A tyrosine on an exposed strand, with methionine and leucine side chains nearby, marked the binding site on the target, a calcineurin-like phosphoesterase domain-containing protein from Actinomycetes. Its partner was an 84-residue minibinder. Nothing here was measured; every structure and effect was predicted.

Target: MKPANARIAQISDLHFGHNVQAVVDTLLVELRDVAATTIAVCGDLTQTAGEAEFRAARAFLDELPAPALVVPGNHDLPGLRLWSRFTRPWRRWRQHIGTDPHGTATHTADGLIVVGVNTARQWGSRADWSRGRINAGQVSAILEAFDKAPEDDLRVLVAHHPFLLTRSAGNRGLVGRSDVALRQLHGRADLLLGGHLHMAYSGVADGLVVAQCGTAVSDRLKGEPNSYNLIEADGDQLTISTRRWTGDRFDTHQRTVYARDGHTWSTV

Starting binder: MEELRRLLEELDESEDDGARKEYRYEKSPDDIFNVSLRKDREMGNLFLNISIRRIDGDEVHKYELTMSLPVDNAFEFLKYIFSQ

Predicted complex (target, then binder):
């Protein structure tokens, strides 16, 4: 069985509350025009986890032209409302987005499985709240979901925080966390999608394709215009195109091709 | 990191569109970063190819990342990657 042809739109760091409406409106048209078949929303839907911000995010999600898998980011937890953060930190997420922030989300299509994981921290010091975590239970759930999919499906993991190269010596709270997860995912996943850094890049980590995208619609820019990634799977190739805001439309800024040999990917 | 910032600035300011620089950062004998830098055709951006070799016990891990970023973003990203 060969992989299905998928057109995944990776959008992230929406930060509703600081969205630029002209970019939002154009992105919705853009996603229809490129015929995205699946949308990965890689977290930070809101700026402050505010009620009005979640309502705006919900409205945007309802207008997306393809099925979306959504994970939370660190801004989707209350930061300044400490009572809410420590008692019911995910109340508004559950109310407006409707998914279980403690479980894994799964989306399947012909030849494709997408699994989302919540890497946002509820507990710990304030510096730790901006860093992601993944625990052994979450890794087990991801692998169990992938094991249920047909063997030849493209296996996509979505998380807000980057997994790349993270090592935390002596800290058992995030066991191993990204580096151990990457080892367990070796040969078991194809593509890891994330956000958080507000910078677009892609590459290969031990045969796993990794892609981070910039901010899709917010004014929370890090020296680059808004962008999203379009990921096209065709046979044994993945093409990742960063689609960058020009002031009135999205155009391809950078395009990278990856090819697999068995379960291992490399840059073409 | 002071040398890296200077290198990035020199490349960004160069009038030579074919200018290229290499930067090696050895965090430890087991944790080596090689960065290839060149001007991107888009003004104000640098193209980065980052190759990482990391030894963890008996395992050798290899990472390769590509991106095109403004100079300030390239510096911040390299700081981030080197800290990992």

The binder's fourth strand paired with the target, its K62, E64 and T66 making backbone hydrogen bonds to target D206, V204 and S202. Binder L65, M67 and F77 surrounded the tyrosine, Y201. This design was the first incumbent, the best so far, on which each round's swaps were made. Throughout, residues numbered above 84 belong to the target and the rest to the binder.

## Round 1: Positions 33, 47 and 56

In F33->W + F47->W + D56->K, F33 had no lasting target contact, while F47 grazed Q254 and D56 grazed R167. With these swaps, predicted binding weakened. The variant could not be placed reliably on the target, leaving the cause open.

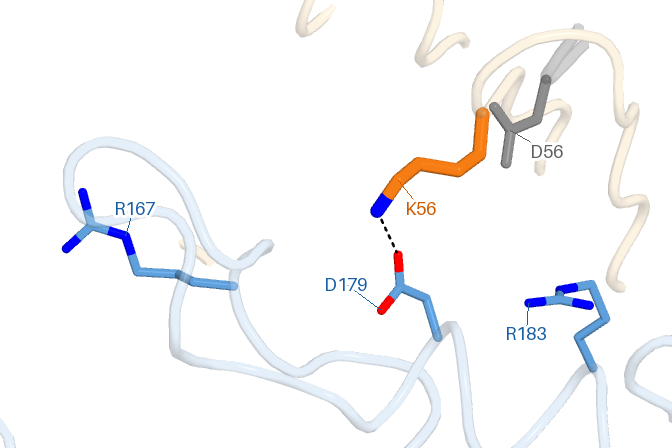
D56->K near target R167, D179 and R183, with the old side chain gray, the new one orange and target residues blue. Each close-up shows one of several predicted models, with close polar atoms joined by dashes; a bond that most other predictions lack is treated as absent in the text.

## Round 2: Position 67

M67->A shortened a fourth-strand side chain that rested on target Y201. The substitution greatly enhanced predicted affinity, and the variant became the incumbent. Alanine still touched Y201, and binder N45 gained a hydrogen bond to H253. In this setting, the smaller residue may have let the strand settle more comfortably.

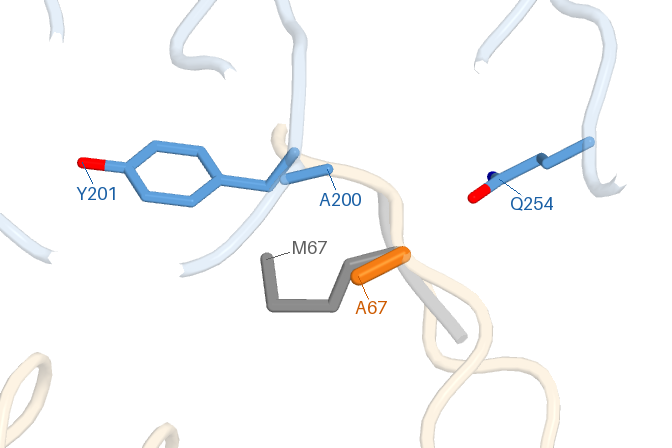
M67->A beside target A200, Y201 and Q254.

## Round 3: Positions 42, 61 and 77

Next came E42->Y + H61->S + F77->W. E42 had formed a salt bridge with R244 and a hydrogen bond with H253, H61 had bonded to D206, and F77 had covered M199 and Y201. After the swaps, computed affinity was lower.

The binder shifted: Y42 met R255, S61 lost touch with the target, and W77 hydrogen-bonded to Y201. A salt bridge to R167 appeared, but those to R183 vanished. The lost polar pairings probably outweighed the new ones.

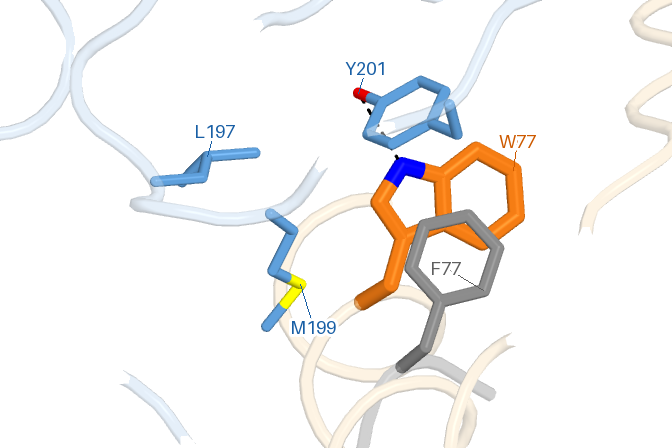
F77->W among target L197, M199 and Y201.

## Round 4: Positions 65, 66 and 73

Before L65->Y + T66->L + N73->W, L65 lay against L164 and Y201, T66 bonded to S202 and Q254, and N73 bonded to the K222 backbone. Much weaker binding was computed for the trio. No credible complex emerged; added bulk and the loss of hydrogen-bonding side chains were both plausible causes.

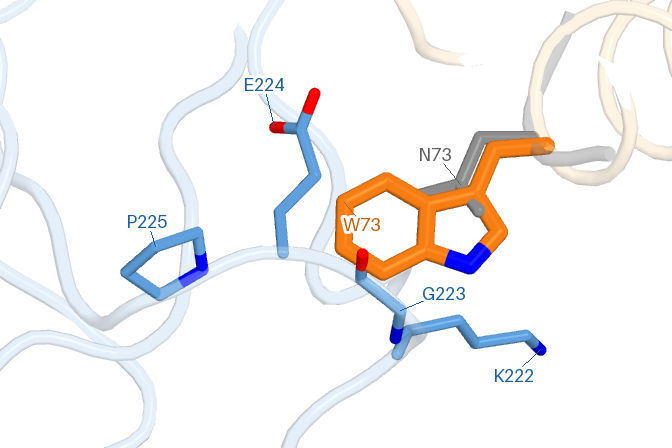
N73->W, overlaid on the earlier pose, near target K222, G223 and E224.

## Round 5: Positions 45, 76 and 84

N45->I + E76->R + Q84->M replaced an asparagine bonded to H253, a glutamate without a regular target partner, and a glutamine lying on L165. If these swaps were made, the prediction ran, the binder would bind far worse.

I45 touched Q254, R76 formed a salt bridge with E224, and M84 spread over L164, L165 and T166. However, binder T66 now paired with V204 and S68 with S202, and links to R183 and D206 broke. The new contacts apparently could not compensate for a slipped strand.

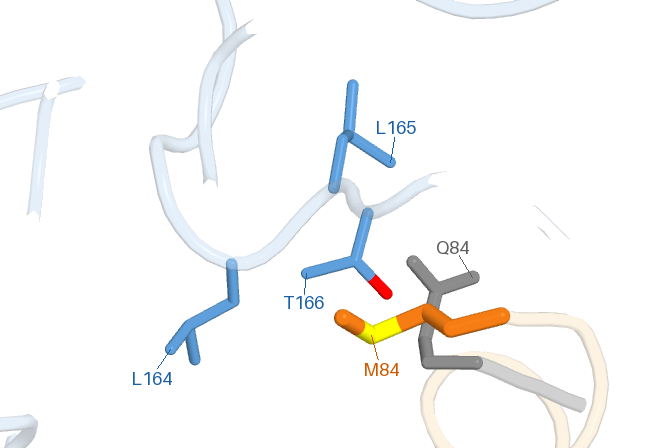
Q84->M against target L164, L165 and T166.

## Round 6: Positions 67, 76 and 77

In A67->V + E76->M + F77->L, A67 and F77 had both touched Y201, F77 also met M199, and E76 was unengaged. With these swaps, modelled binding weakened sharply. V67 and L77 kept those partners and M76 reached M199 and K222, but the binder moved, losing hydrogen bonds to H253 and D206. Reshaping the surface around Y201 may have disturbed the wider fit.

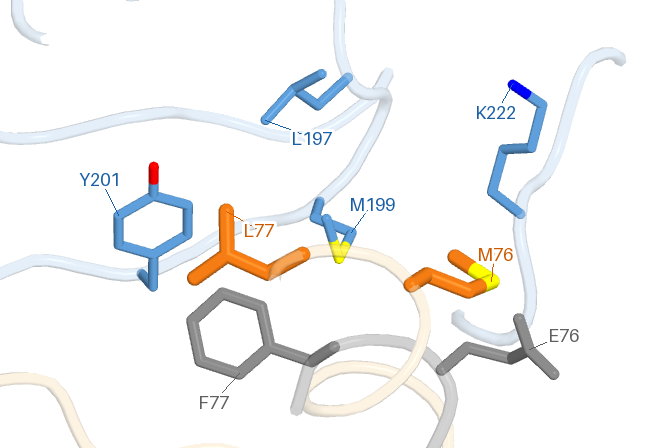
F77->L and E76->M near target L197, M199, Y201 and K222.

## Round 7: Positions 66, 67 and 69

T66->S + A67->M + L69->F restored methionine where alanine had touched Y201. T66 had bonded to S202 and Q254 and leaned on T256, while L69 had only brushed A200 and E224. The combined substitution enhanced predicted affinity, giving a new incumbent.

S66 kept the hydrogen bonds, M67 only skimmed Y201 and its neighbours, and F69 found no lasting partner. Elsewhere, binder M43 and N45 settled against Q254 and H253, although some contacts with L164, L165 and R183 lapsed. No swap could be credited alone, but the preferred size at position 67 seemed to depend on its surroundings.

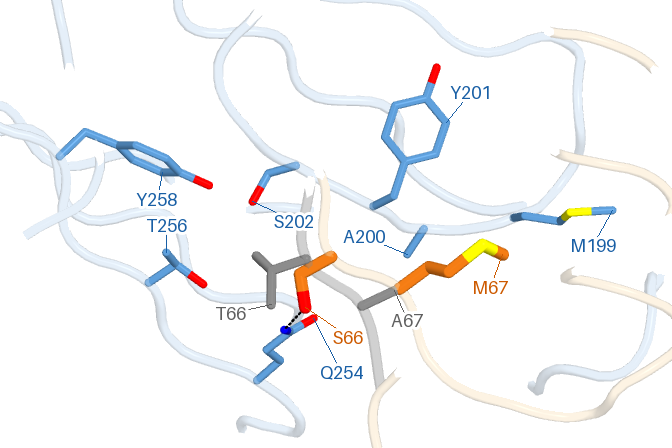
T66->S and A67->M near target Y201, S202, Q254 and T256.

## Round 8: Positions 43, 56 and 65

Before M43->A + D56->Y + L65->R, M43 lay across T252, H253 and Q254, D56 grazed S168, and L65 sat on Y201 and G203. After the swaps, expected affinity was far lower. The binder's position became uncertain. Placing arginine's charge in a largely nonpolar spot was a likely cost, though it was not tested alone.

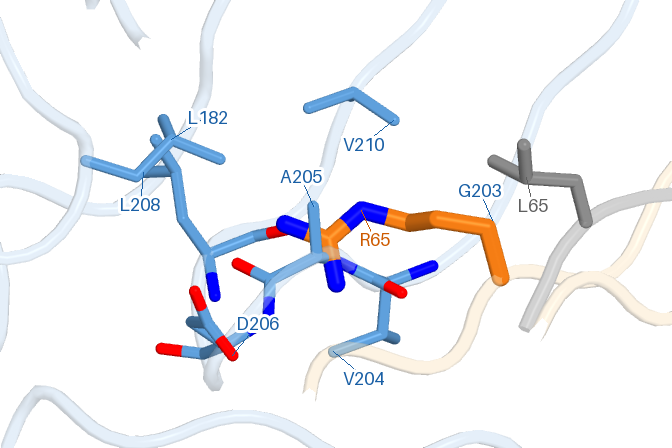
L65->R, overlaid on the earlier pose, near target G203, A205 and V210.

## Round 9: Positions 62, 64 and 80

K62->N + E64->S + Y80->V altered the residues paired with D206 and V204, plus a tyrosine resting on L197. Computation gave far weaker binding, and no dependable arrangement was found. Backbone bonds need no particular side chain, but asparagine and serine may have supported the strand less well, and valine offered less reach toward L197.

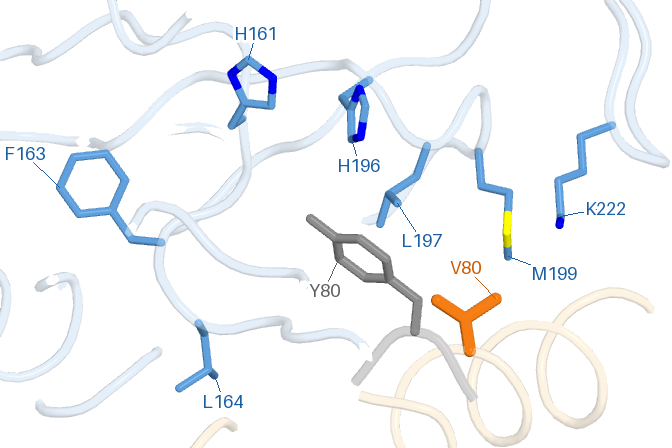
Y80->V near target F163, L197 and M199.

## Round 10: Positions 47, 73 and 76

Before F47->E + N73->D + E76->G, F47 covered H253 and Q254, N73 touched M199 and bonded to the K222 backbone, and E76 formed a salt bridge with K222. If so altered, the binder was predicted to bind far worse. No trustworthy structure resulted. Losing an aromatic ring, losing an amide hydrogen-bond donor and putting glycine in a helix could each have contributed.

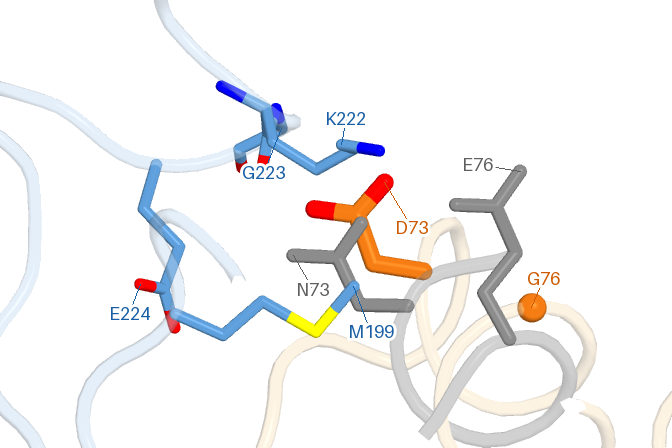
N73->D and E76->G, overlaid on the earlier pose, near target M199, K222 and E224.

## Round 11: Positions 47, 64 and 70

F47->D + E64->N + P70->N changed the ring on H253 and Q254, the strand partner of V204, and a proline just reaching G223. With these swaps, predicted binding weakened greatly. D47 and N70 held no stable target contacts, and N64 paired with D206 instead. The strand had slipped again, perhaps partly because the ring no longer steadied the binder.

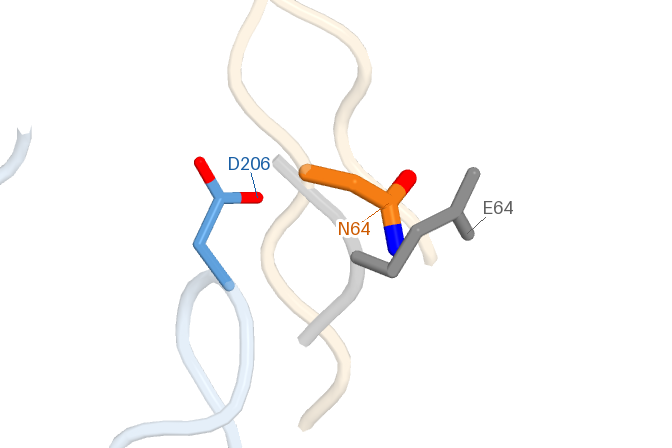
E64->N beside target D206, with the old binder overlaid on the new pose.

## Round 12: Positions 40 and 65

In D40->R + L65->F, D40 had no persistent target contact, whereas L65 touched Y201 and G203. The double substitution enhanced computed affinity and became the incumbent. F65 kept both partners and added V210, while binder N73 gained a hydrogen bond to E224. R40 remained unengaged, so fuller packing by the ring was the likelier explanation, although the charge reversal could also have helped.

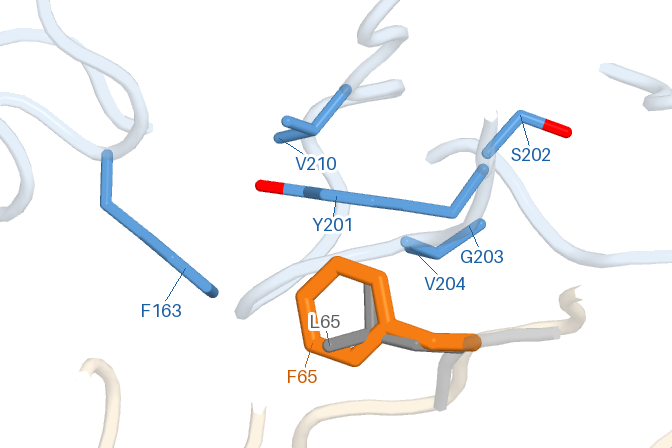
L65->F among target Y201, G203 and V210.

## Round 13: Position 43

M43->N changed a loop residue that by now had no consistent contact with the target. After this swap, predicted affinity was much lower. N43 touched V268, binder S66 slid along to V204, and binder N45 and F47 left H253. The swap alone thus altered the strand register, for reasons the contacts did not explain.

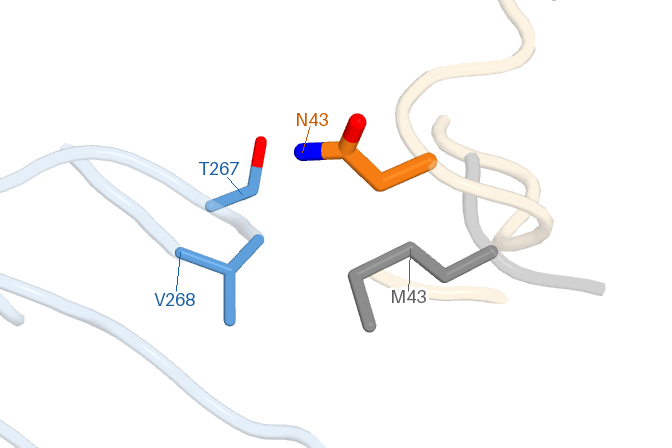
M43->N near target T267 and V268, with the old binder overlaid on the new pose.

## Round 14: Positions 62, 64 and 70

K62->N + E64->N + P70->V replaced the backbone partners of D206 and V204 and a proline now resting on G223. Far weaker binding was computed for this set, with no well-defined complex. Asparagine's low preference for strands offered one possible reason, and the loss of proline's rigidity another.

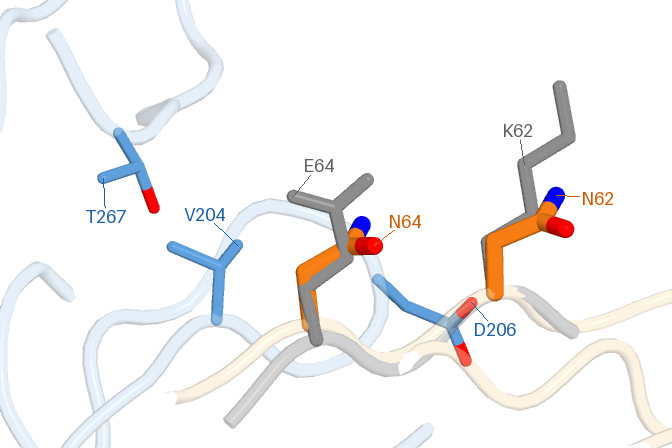
E64->N and K62->N, overlaid on the earlier pose, near target V204, D206 and T267.

## Round 15: Position 65

F65->T put a small polar side chain where the ring had met Y201, G203 and V210. If given threonine, the binder was expected to bind far worse. It could no longer be positioned with confidence, presumably because threonine was too short and polar for a surface that leucine and phenylalanine had covered.

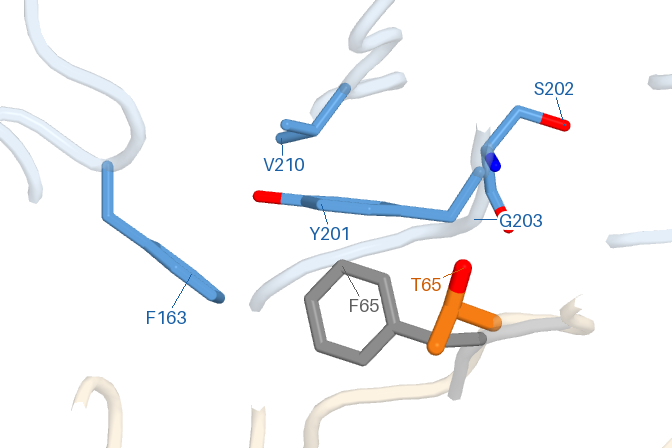
F65->T, overlaid on the earlier pose, near target Y201, G203 and V210.

## What the target wanted

The best design was that of round 12, which differed from the start by D40->R + L65->F + T66->S + L69->F.

Final binder: MEELRRLLEELDESEDDGARKEYRYEKSPDDIFNVSLRKRREMGNLFLNISIRRIDGDEVHKYEFSMSFPVDNAFEFLKYIFSQ

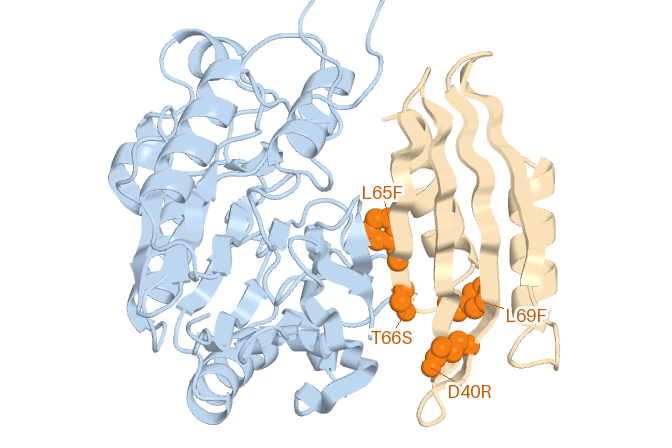
The final complex, with the target pale blue, the binder pale orange and side chains differing from the start as orange spheres.

The predictions favored a binder strand held in register, with positions 62, 64 and 66 paired to target D206, V204 and S202. Position 65 called for a sizeable hydrophobe, phenylalanine in the best design, while a hydroxyl at 66 reached Q254. Binder F77 and either alanine or methionine at 67, depending on context, completed the cover over Y201.

Around this core, the favored design kept N45 and aromatic F47 against target H253, acidic E59 by R183, H61 on D206, the N73 amide on the K222 backbone, and Y80 on L197.

The predictions disfavored threonine at 65 and asparagine at 43, each tested alone. Combined swaps argued less directly against arginine or tyrosine at 65, acids at 47, and asparagine at 62 or 64. Every variant seen to shift on the target was predicted to bind worse, whatever new contacts it gained.